Mutating a nanobody against the toxin ParE1

The chosen site on the Devosia toxin ParE1 posed a problem of mixed chemistry. A loop and strand offered hydrophobic side chains beside exposed backbone groups, while the neighboring helices set aromatic rings among amides and charges of both signs. A binder had to cover the nonpolar surface without leaving polar groups stranded.

The target sequence was: MRFSLNYKAVMPMRAIDLKPLAREDWRGIWDHGIENWSATTAKSYYNRIANRLEDLAVGKLIGLPAYNYPGVLKSLIGSHAIYFRIEPKTLTVLRILHQGMDVGKNL

The starting nanobody was: QVQLVESGGGLVQAGGSLRLSCAASGFTFEPSIKAWYRQAPGKEREWVAAILSRRNELKYADSVKGRFTISRDNAKNTVYLQMNSLKPEDTAVYYCYVFSMSTYWGQGTQVTVSA

Folding the sequences together gives this model.
């Protein structure tokens, strides 16, 4: 009988594919941060989103189902929600929306 | 416009070494994820190694751990893959990948490892 390890194996890193609307969402977050916060704070918030995407891509975190959107997951970070799909080799980012936004109008 | 150009591929005997380079031209944001992928004939592209933006954490696929080292030179905007103890199974086209608010792929460089 082969022993199985009781901890998660190192997962292959998924390539992150940022769809055009998600890229524009993130650009807008960056632009707003530069205009309305310090450069240091804007960069820190950028890093939080980037780090979350890394954790999702390497399998350190899993998303929650996006209610009423089959196959779509979400992950909350700061004041935003990242909406994405997971495939064996790709993490596809659909949107990065402020948590106060109406998902039905923006997905 | 960001472009990624790989170099350093070639033909090498098993047990040999190669160093791949990926030079980025144009503007890239920091922090970024930098990685290498490879695709062997008739197979899907697979991940090899990455530098994550968080504390520059290094990650390797199990098949290359201990043999390959990913590194970077931010002043030259360049990512490297040092490949040691090469095996015929490492034969593939190697692609550079950068993620920084957008996804960038290089055109690839061929690595061929002969028995």
């Amino acid at each position: 009988m082969r022993f199985s390890l009781n901890y998660k194996a190192v997962m292959p890193m998924r390539a992150i594919d940022l769809k055009p609307l998600a890229r524009e969402d993130w650009r807008g977050i960056w632009d707003h941060g530069i205009e309305n916060w310090s450069a240091t704070t804007a960069k820190s918030y950028y890093n939080r989103i980037a780090n979350r995407l890394e954790d999702l891509a390497v399998g350190k975190l899993i998303g929650l189902p996006a209610y009423n959107y089959p196959g779509v997951l979400k992950s909350l970070i700061g004041s935003h929600a990242i909406y994405f799909r997971i495939e064996p080799k790709t993490l596809t980012v659909l949107r990065i929306l402020h948590q106060g936004m109406d998902v039905g109008k923006n997905l | 416009q960001v472009q990624l150009v790989e170099s350093g591929g070639g033909l090498v005997q098993a047990g040999g070494s190669l160093r791949l380079s990926c030079a980025a031209s144009g503007f890239t944001f920091e922090p970024s994820i930098k990685a290498w992928y490879r695709q062997a004939p008739g197979k899907e592209r697979e991940w090899v190694a990455a530098i994550l933006s968080r504390r520059n954490e290094l990650k390797y696929a199990d098949s290359v751990k201990g043999r390959f080292t990913i590194s970077r030179d931010n002043a030259k905007n360049t990512v490297y893959l040092q490949m040691n103890s090469l095996k015929p199974e490492d034969t593939a086209v190697y692609y550079c990948y950068v993620f920084s608010m957008s996804t960038y792929w290089g055109q690839g460089t061929q690595v061929t490892v002969s028995a």

Residues are numbered sequentially along each chain, not by an antibody scheme. All structures and outcomes here were computed, and none was confirmed by experiment.

At the start, the binder's CDR1 and CDR2 lay mainly against the helix bearing target Tyr46 and Glu54. CDR3 reached from target Ile16 to Trp26, and framework residues met target Pro12, Met13, Ala15 and Lys89. Each step was made on, and compared with, the best design so far, called the template.

The first step, T103E in CDR3, gave weaker predicted binding and was dropped. Binder Thr103 had hydrogen-bonded to the backbone of target Ile16, whereas the glutamate variant could not be placed with confidence. A long, charged side chain was probably a poor substitute for a short hydroxyl-bearing one so close to the strand.

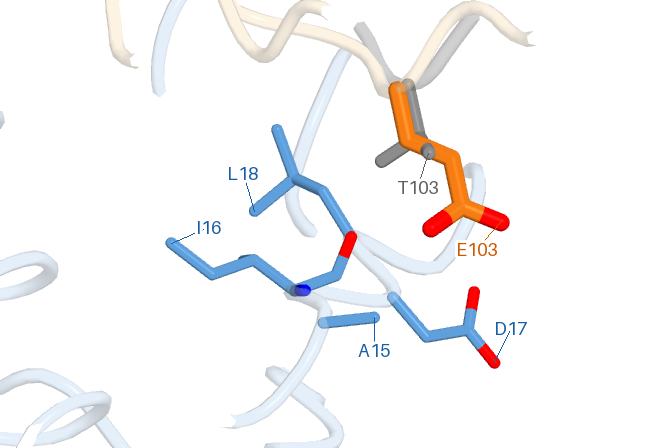
T103E beside target Ala15, Ile16, Asp17 and Leu18, with the old side chain gray, the new one orange and target residues blue. Each close-up shows one of several predicted models, with close polar atoms joined by dashes; some don't hold up in repeat predictions, and the text doesn't count them.

With Y97R, also in CDR3, the nanobody was expected to be a much weaker binder, and the template stayed. Binder Tyr97 had rested on target Ala15 and hydrogen-bonded to the Ile16 backbone. No reliable arrangement emerged with arginine, which can donate hydrogen bonds but may have brought an unwelcome charge to a largely nonpolar patch.

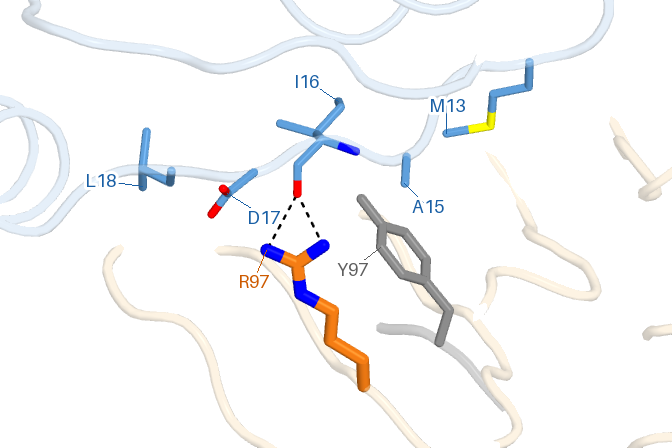
Y97R near target Met13, Ala15 and Ile16.

L52F in CDR2 was expected to enhance affinity, and it entered the template. Binder Leu52 had touched only target Val58, while phenylalanine also reached Met13 and Glu54, suggesting that the broader ring filled space the leucine had left open. Nearby polar contacts shifted too: binder Ser32 replaced Ser53 as a hydrogen-bond partner of target Glu54, and binder Arg54 gained a hydrogen bond to target Asn51.

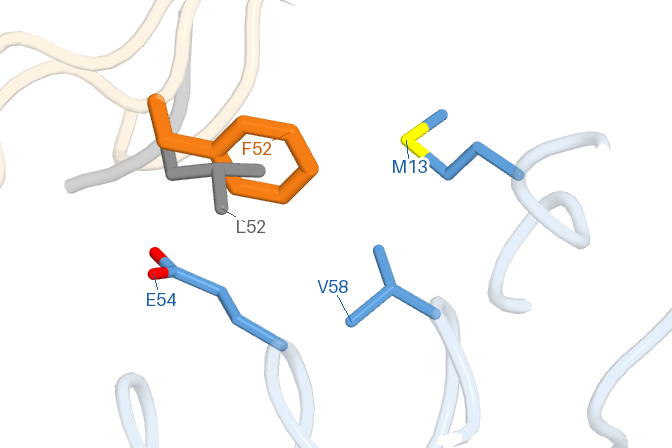
L52F among target Met13, Glu54 and Val58.

Predicted binding was weaker for the CDR2 pair R55A/K59T, which was not kept. In the template, binder Arg55 formed salt bridges with target Glu54 and Asp55 and a hydrogen bond to the Asn51 backbone, although it sat near the like charge of target Lys60. Alanine kept none of this. Binder position 59 had no lasting contact before or after, so the lost arginine was the likelier cause, though this step could not separate the two.

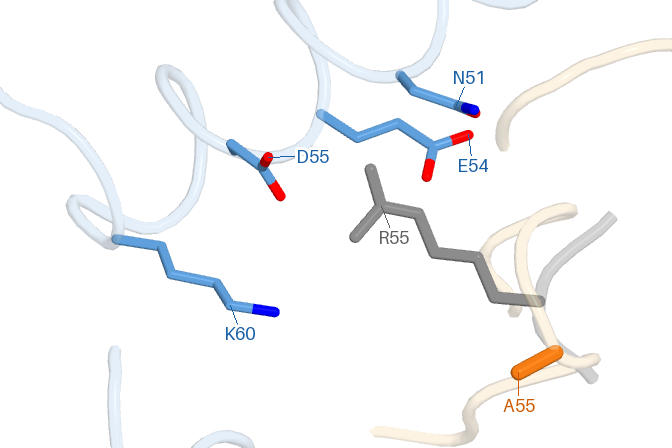
R55A near target Asn51, Glu54, Asp55 and Lys60.

M101Y in CDR3 was expected to reduce affinity and was set aside. Binder Met101 had nestled against target Trp26, Arg27 and Tyr46. Tyrosine retained those partners and added a hydrogen bond to the Arg27 backbone, while binder Ala50 lost touch with target Met13. These contacts did not readily explain the result, but a rigid ring may have fitted less comfortably than a flexible methionine.

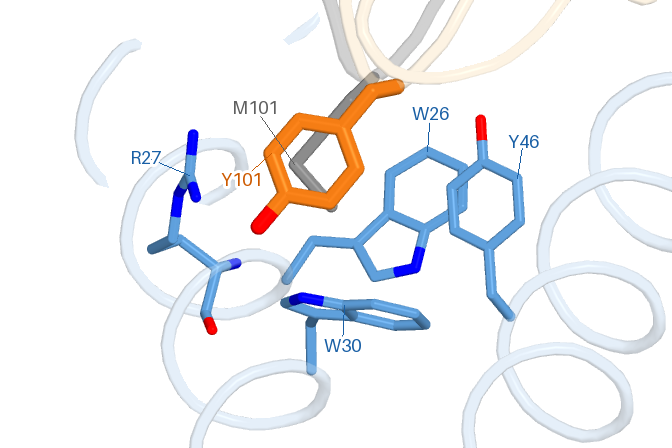
M101Y among target Trp26, Arg27, Trp30 and Tyr46.

Next door, S102F produced what was expected to be a weaker binder, leaving the template unchanged. Both the serine and the phenylalanine lay against target Arg23. The extra bulk found no new partner, and the contacts gave no clear reason for the decline.

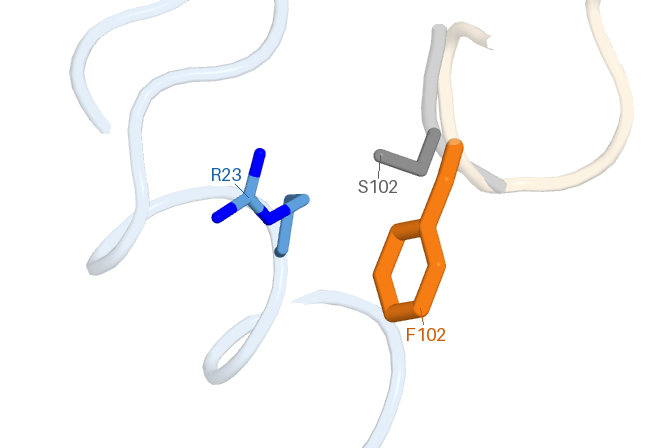
S102F beside target Arg23.

The step F52I weakened predicted binding, so phenylalanine stayed. Isoleucine remained against target Glu54 but no longer reached Met13 or Val58, and binder Arg55 lost its hydrogen bond to the target Asn51 backbone. With both leucine and isoleucine faring less well than phenylalanine, the position appeared to need the reach of the ring as well as hydrophobicity.

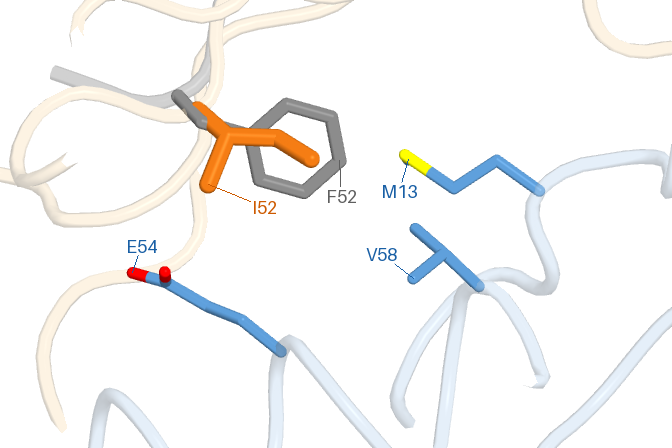
F52I among target Met13, Glu54 and Val58.

Y97I was expected to reduce affinity sharply and was discarded. In this template binder Tyr97 covered target Met13 as well as Ala15 and still bonded to the Ile16 backbone. The isoleucine variant had no dependable modelled position. Its side chain was nonpolar, but presumably too short to span the patch, and it offered no group to bond with the strand.

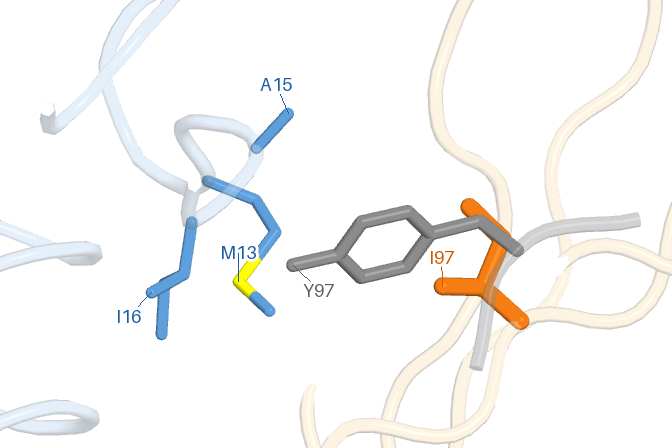
Y97I near target Met13, Ala15 and Ile16.

Tested alone, R55S gave weaker predicted binding and was not adopted. Serine made no steady contact in place of the arginine's salt bridges to target Glu54 and Asp55. Binder Ser53 regained a hydrogen bond to Glu54 and binder Pro31 settled against target Tyr46 and Asn47, evidently without making up the difference. This supported the idea that a long, positive side chain suited the acidic pair, even with target Lys60 close by.

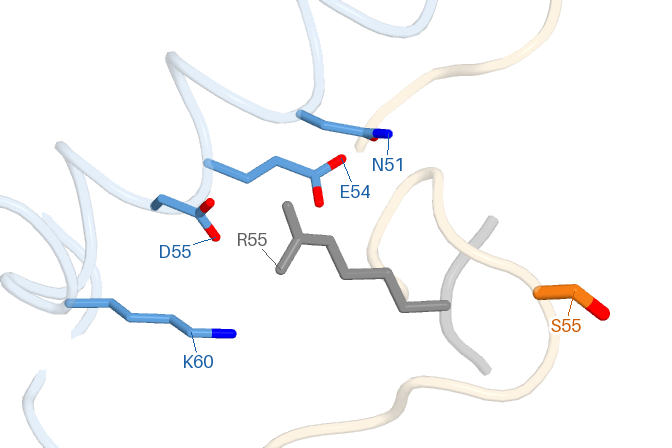
R55S near target Asn51, Glu54, Asp55 and Lys60.

For Y97G, predicted binding was far weaker, and the tyrosine was retained. Glycine removed both the ring that covered target Met13 and Ala15 and the hydroxyl that met the Ile16 backbone. The resulting complex was too uncertain to read, though an empty space and a looser binder backbone were plausible costs.

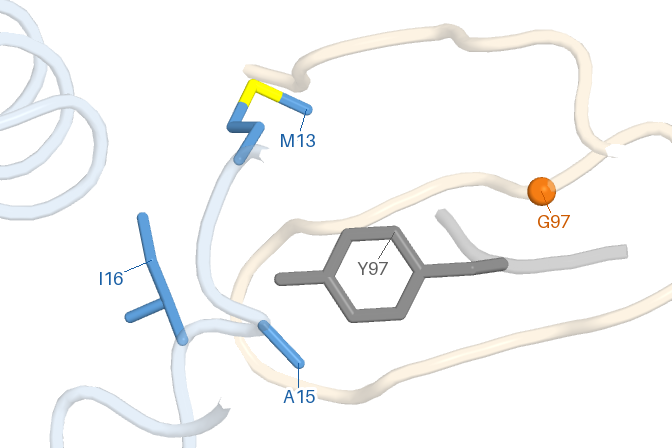
Y97G near target Met13, Ala15 and Ile16.

The combination E30P/R54N, spanning CDR1 and CDR2, was expected to be a much stronger binder and became the template. Binder Glu30 had made no steady contact, whereas Pro30 lay against target Tyr46 and hydrogen-bonded to it through its backbone. Proline may also have stiffened the loop. Binder Asn54 gave up the arginine's salt bridge to target Glu54, but hydrogen-bonded to Asn47 as well as Asn51, a natural pairing because amides both donate and accept. Binder Arg55 also came to rest on Asn51. Neither mutation was tested alone, so the gain belonged to the pair.

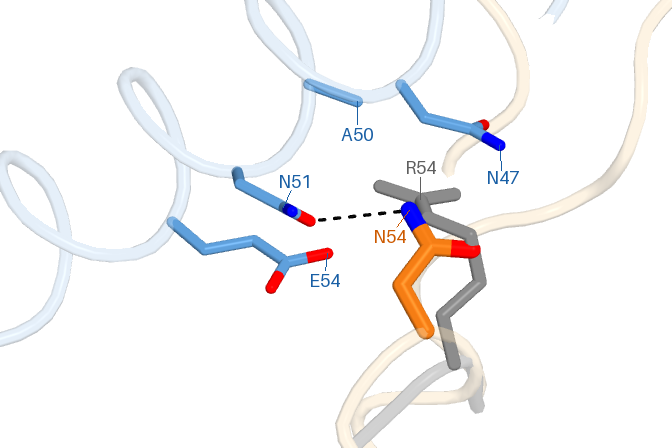
R54N beside target Asn47, Ala50, Asn51 and Glu54.

In CDR3, M101K/T103N was expected to cut affinity greatly and was rejected. Binder Met101 had been seated against target Trp26, Arg27 and Tyr46, and Thr103 had bonded to the Ile16 backbone. The double variant could not be positioned reliably. Lysine would bring a positive charge near target Arg27, and asparagine would alter the hydrogen-bond geometry, but either or both could have been responsible.

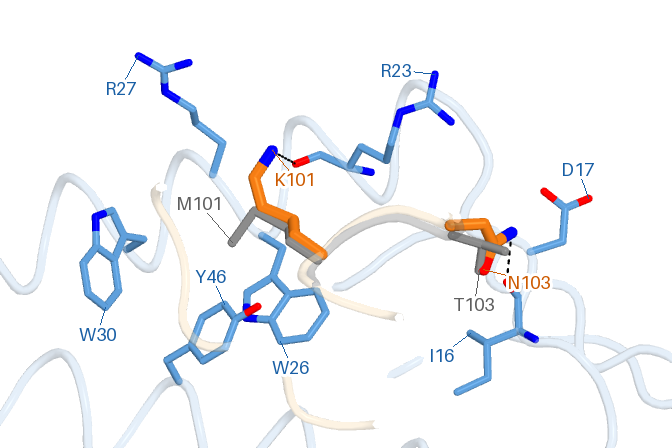
M101K/T103N near target Ile16, Arg23, Trp26, Arg27 and Tyr46.

M101Y, now made on the template carrying Pro30 and Asn54, gave much weaker predicted binding and was not carried forward. Tyrosine again met target Trp26, Arg27 and Tyr46, this time without the bond to the Arg27 backbone. Its own backbone bonded to Tyr46, and binder Ser32 regained its bond to target Glu54. The contacts again failed to explain the loss, a reminder that touching the same neighbors need not mean fitting equally well.

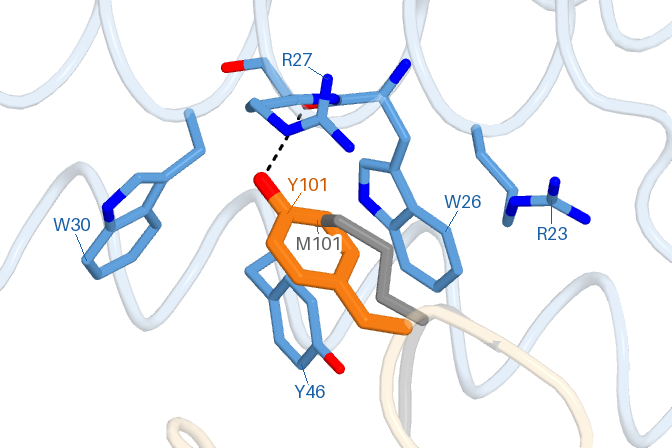
M101Y among target Arg23, Trp26, Arg27, Trp30 and Tyr46.

Y97V yielded a design expected to be a far weaker binder, so the template held. Valine made none of the tyrosine's contacts with target Met13, Ala15 and Ile16. Framework Tyr37 also lost its hydrogen bonds to the backbone of target Met13 and Ala15, while binder Pro30 picked up target Trp30 and Lys43. The binder seemed to have shifted once this part of the interface loosened.

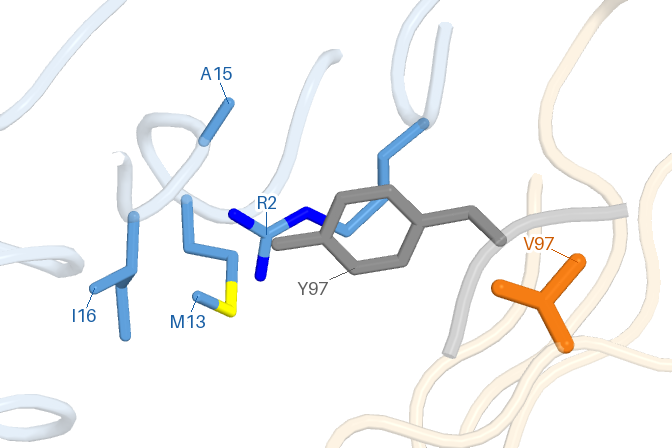
Y97V near target Met13, Ala15 and Ile16.

Predicted binding was much weaker with Y97F, which was left out. This mutation removed only the hydroxyl, yet the remaining ring no longer held steadily to the target. Binder Tyr37, Glu44 and Phe99 also lost their packing on target Met13, Lys89 and Leu18, respectively. The hydrogen bond to the Ile16 backbone therefore seemed to hold the ring in place, an interpretation consistent with every other replacement at this position.

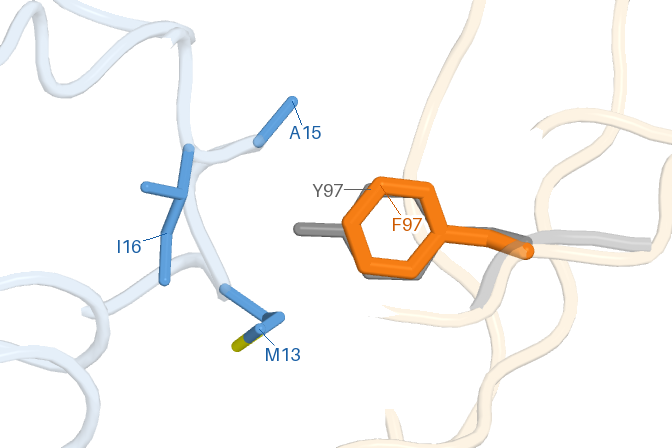
Y97F near target Met13, Ala15 and Ile16.

F29Y in CDR1 gave stronger predicted binding and was taken into the template. Binder Phe29 had touched target Arg27, Trp30 and Tyr46. Tyrosine kept Trp30 and Tyr46 but left Arg27, and binder Pro30 gained contact with target Trp30. The new hydroxyl showed no hydrogen bond to the target, so the benefit may have come from a better seating of the loop on the aromatic rings.

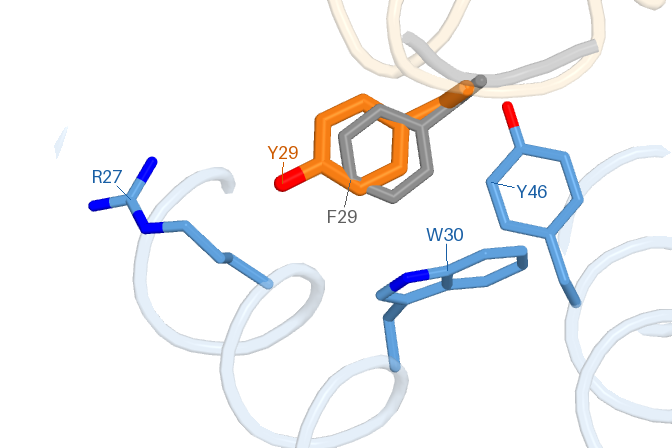
F29Y beside target Arg27, Trp30 and Tyr46.

M101G was expected to reduce affinity substantially, and methionine stayed. Glycine preserved the backbone hydrogen bond to target Tyr46 but lost all the side-chain packing on Trp26, Arg27 and Tyr46. Binder Pro30 also lost its bond to Tyr46. Taken with the tyrosine results, this suggested a space that needed filling, preferably by a slender, adaptable side chain.

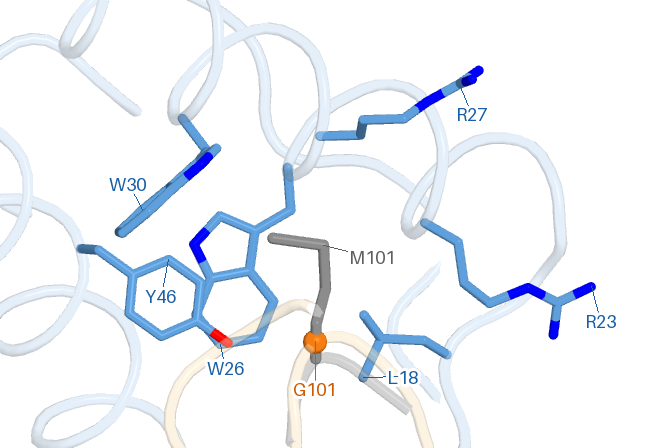
M101G among target Trp26, Arg27, Trp30 and Tyr46.

The CDR3 mutation S100F led to far weaker predicted binding and was declined. Binder Ser100 had only grazed target Tyr46. Phenylalanine pressed against it, and binder Met101 gained target Trp30, but binder Pro30 lost both its packing on Trp30 and Tyr46 and its backbone hydrogen bond. The new ring apparently displaced CDR1, costing more than it contributed.

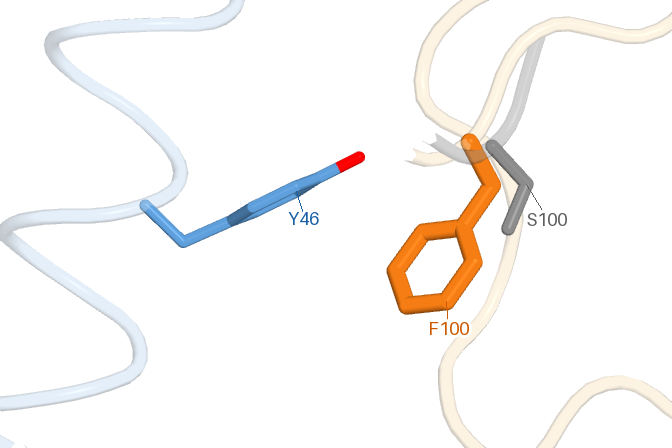
S100F beside target Tyr46.

With P30F/F52N, the nanobody was expected to be a much weaker binder, and neither mutation was kept. Binder Phe30 made none of the proline's contacts with target Trp30 and Tyr46. Binder Asn52 hydrogen-bonded to target Asn51 and Glu54 but gave up Met13 and Val58, and binder Tyr37 and Tyr97 also lost their packing on Met13. New polar contacts apparently could not offset the lost nonpolar ones, although each mutation's share remained unknown.

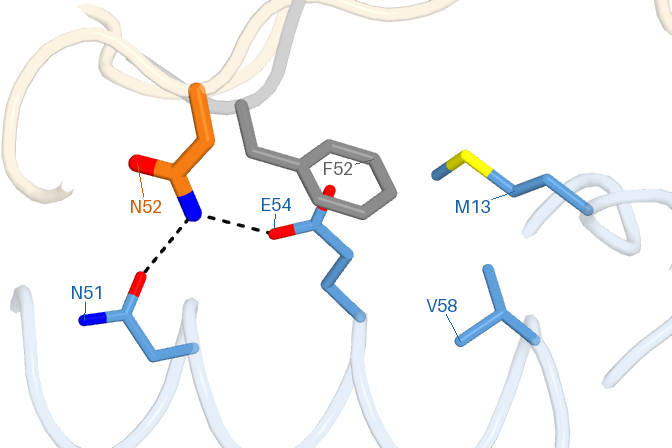
F52N among target Met13, Asn51, Glu54 and Val58.

The best design overall carried F29Y/E30P/L52F/R54N. Its interface was modelled with confidence, and it was expected to be a much stronger binder than the starting nanobody.

Its sequence was: QVQLVESGGGLVQAGGSLRLSCAASGFTYPPSIKAWYRQAPGKEREWVAAIFSNRNELKYADSVKGRFTISRDNAKNTVYLQMNSLKPEDTAVYYCYVFSMSTYWGQGTQVTVSA

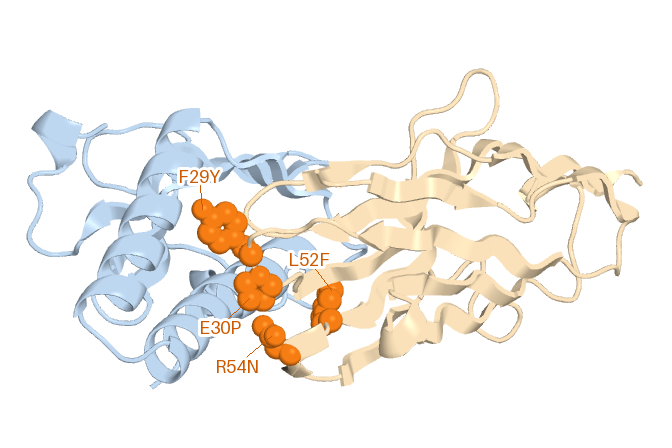
The whole final complex, with the target pale blue, the binder pale orange and side chains that differ from the start as orange spheres.

Along the target's loop and strand, the predictions favored ring packing joined to backbone hydrogen bonds. Binder Tyr97 was especially sensitive, apparently needing both its ring and its hydroxyl, and the short, polar Thr103 shared its hold on target Ile16. Framework Tyr37, Trp47 and Trp105 and CDR3 Phe99 also contributed contacts but were never varied.

On the helices, the predictions favored a broad aromatic at binder position 52 to span target Met13 and Val58, and arginine at 55 to meet target Glu54 and Asp55. They favored flexible methionine at 101 against target Trp26, Arg27 and Tyr46, and tyrosine at 29 on target Trp30 and Tyr46. Proline at 30 and asparagine at 54, the latter facing target Asn47 and Asn51, were favored as a pair.

The predictions argued against replacing Tyr97, shrinking the side chains at 52, 55 or 101, placing glutamate at 103, or adding bulky rings at 100, 101 or 102. An added contact was of doubtful value when it disturbed those already in place.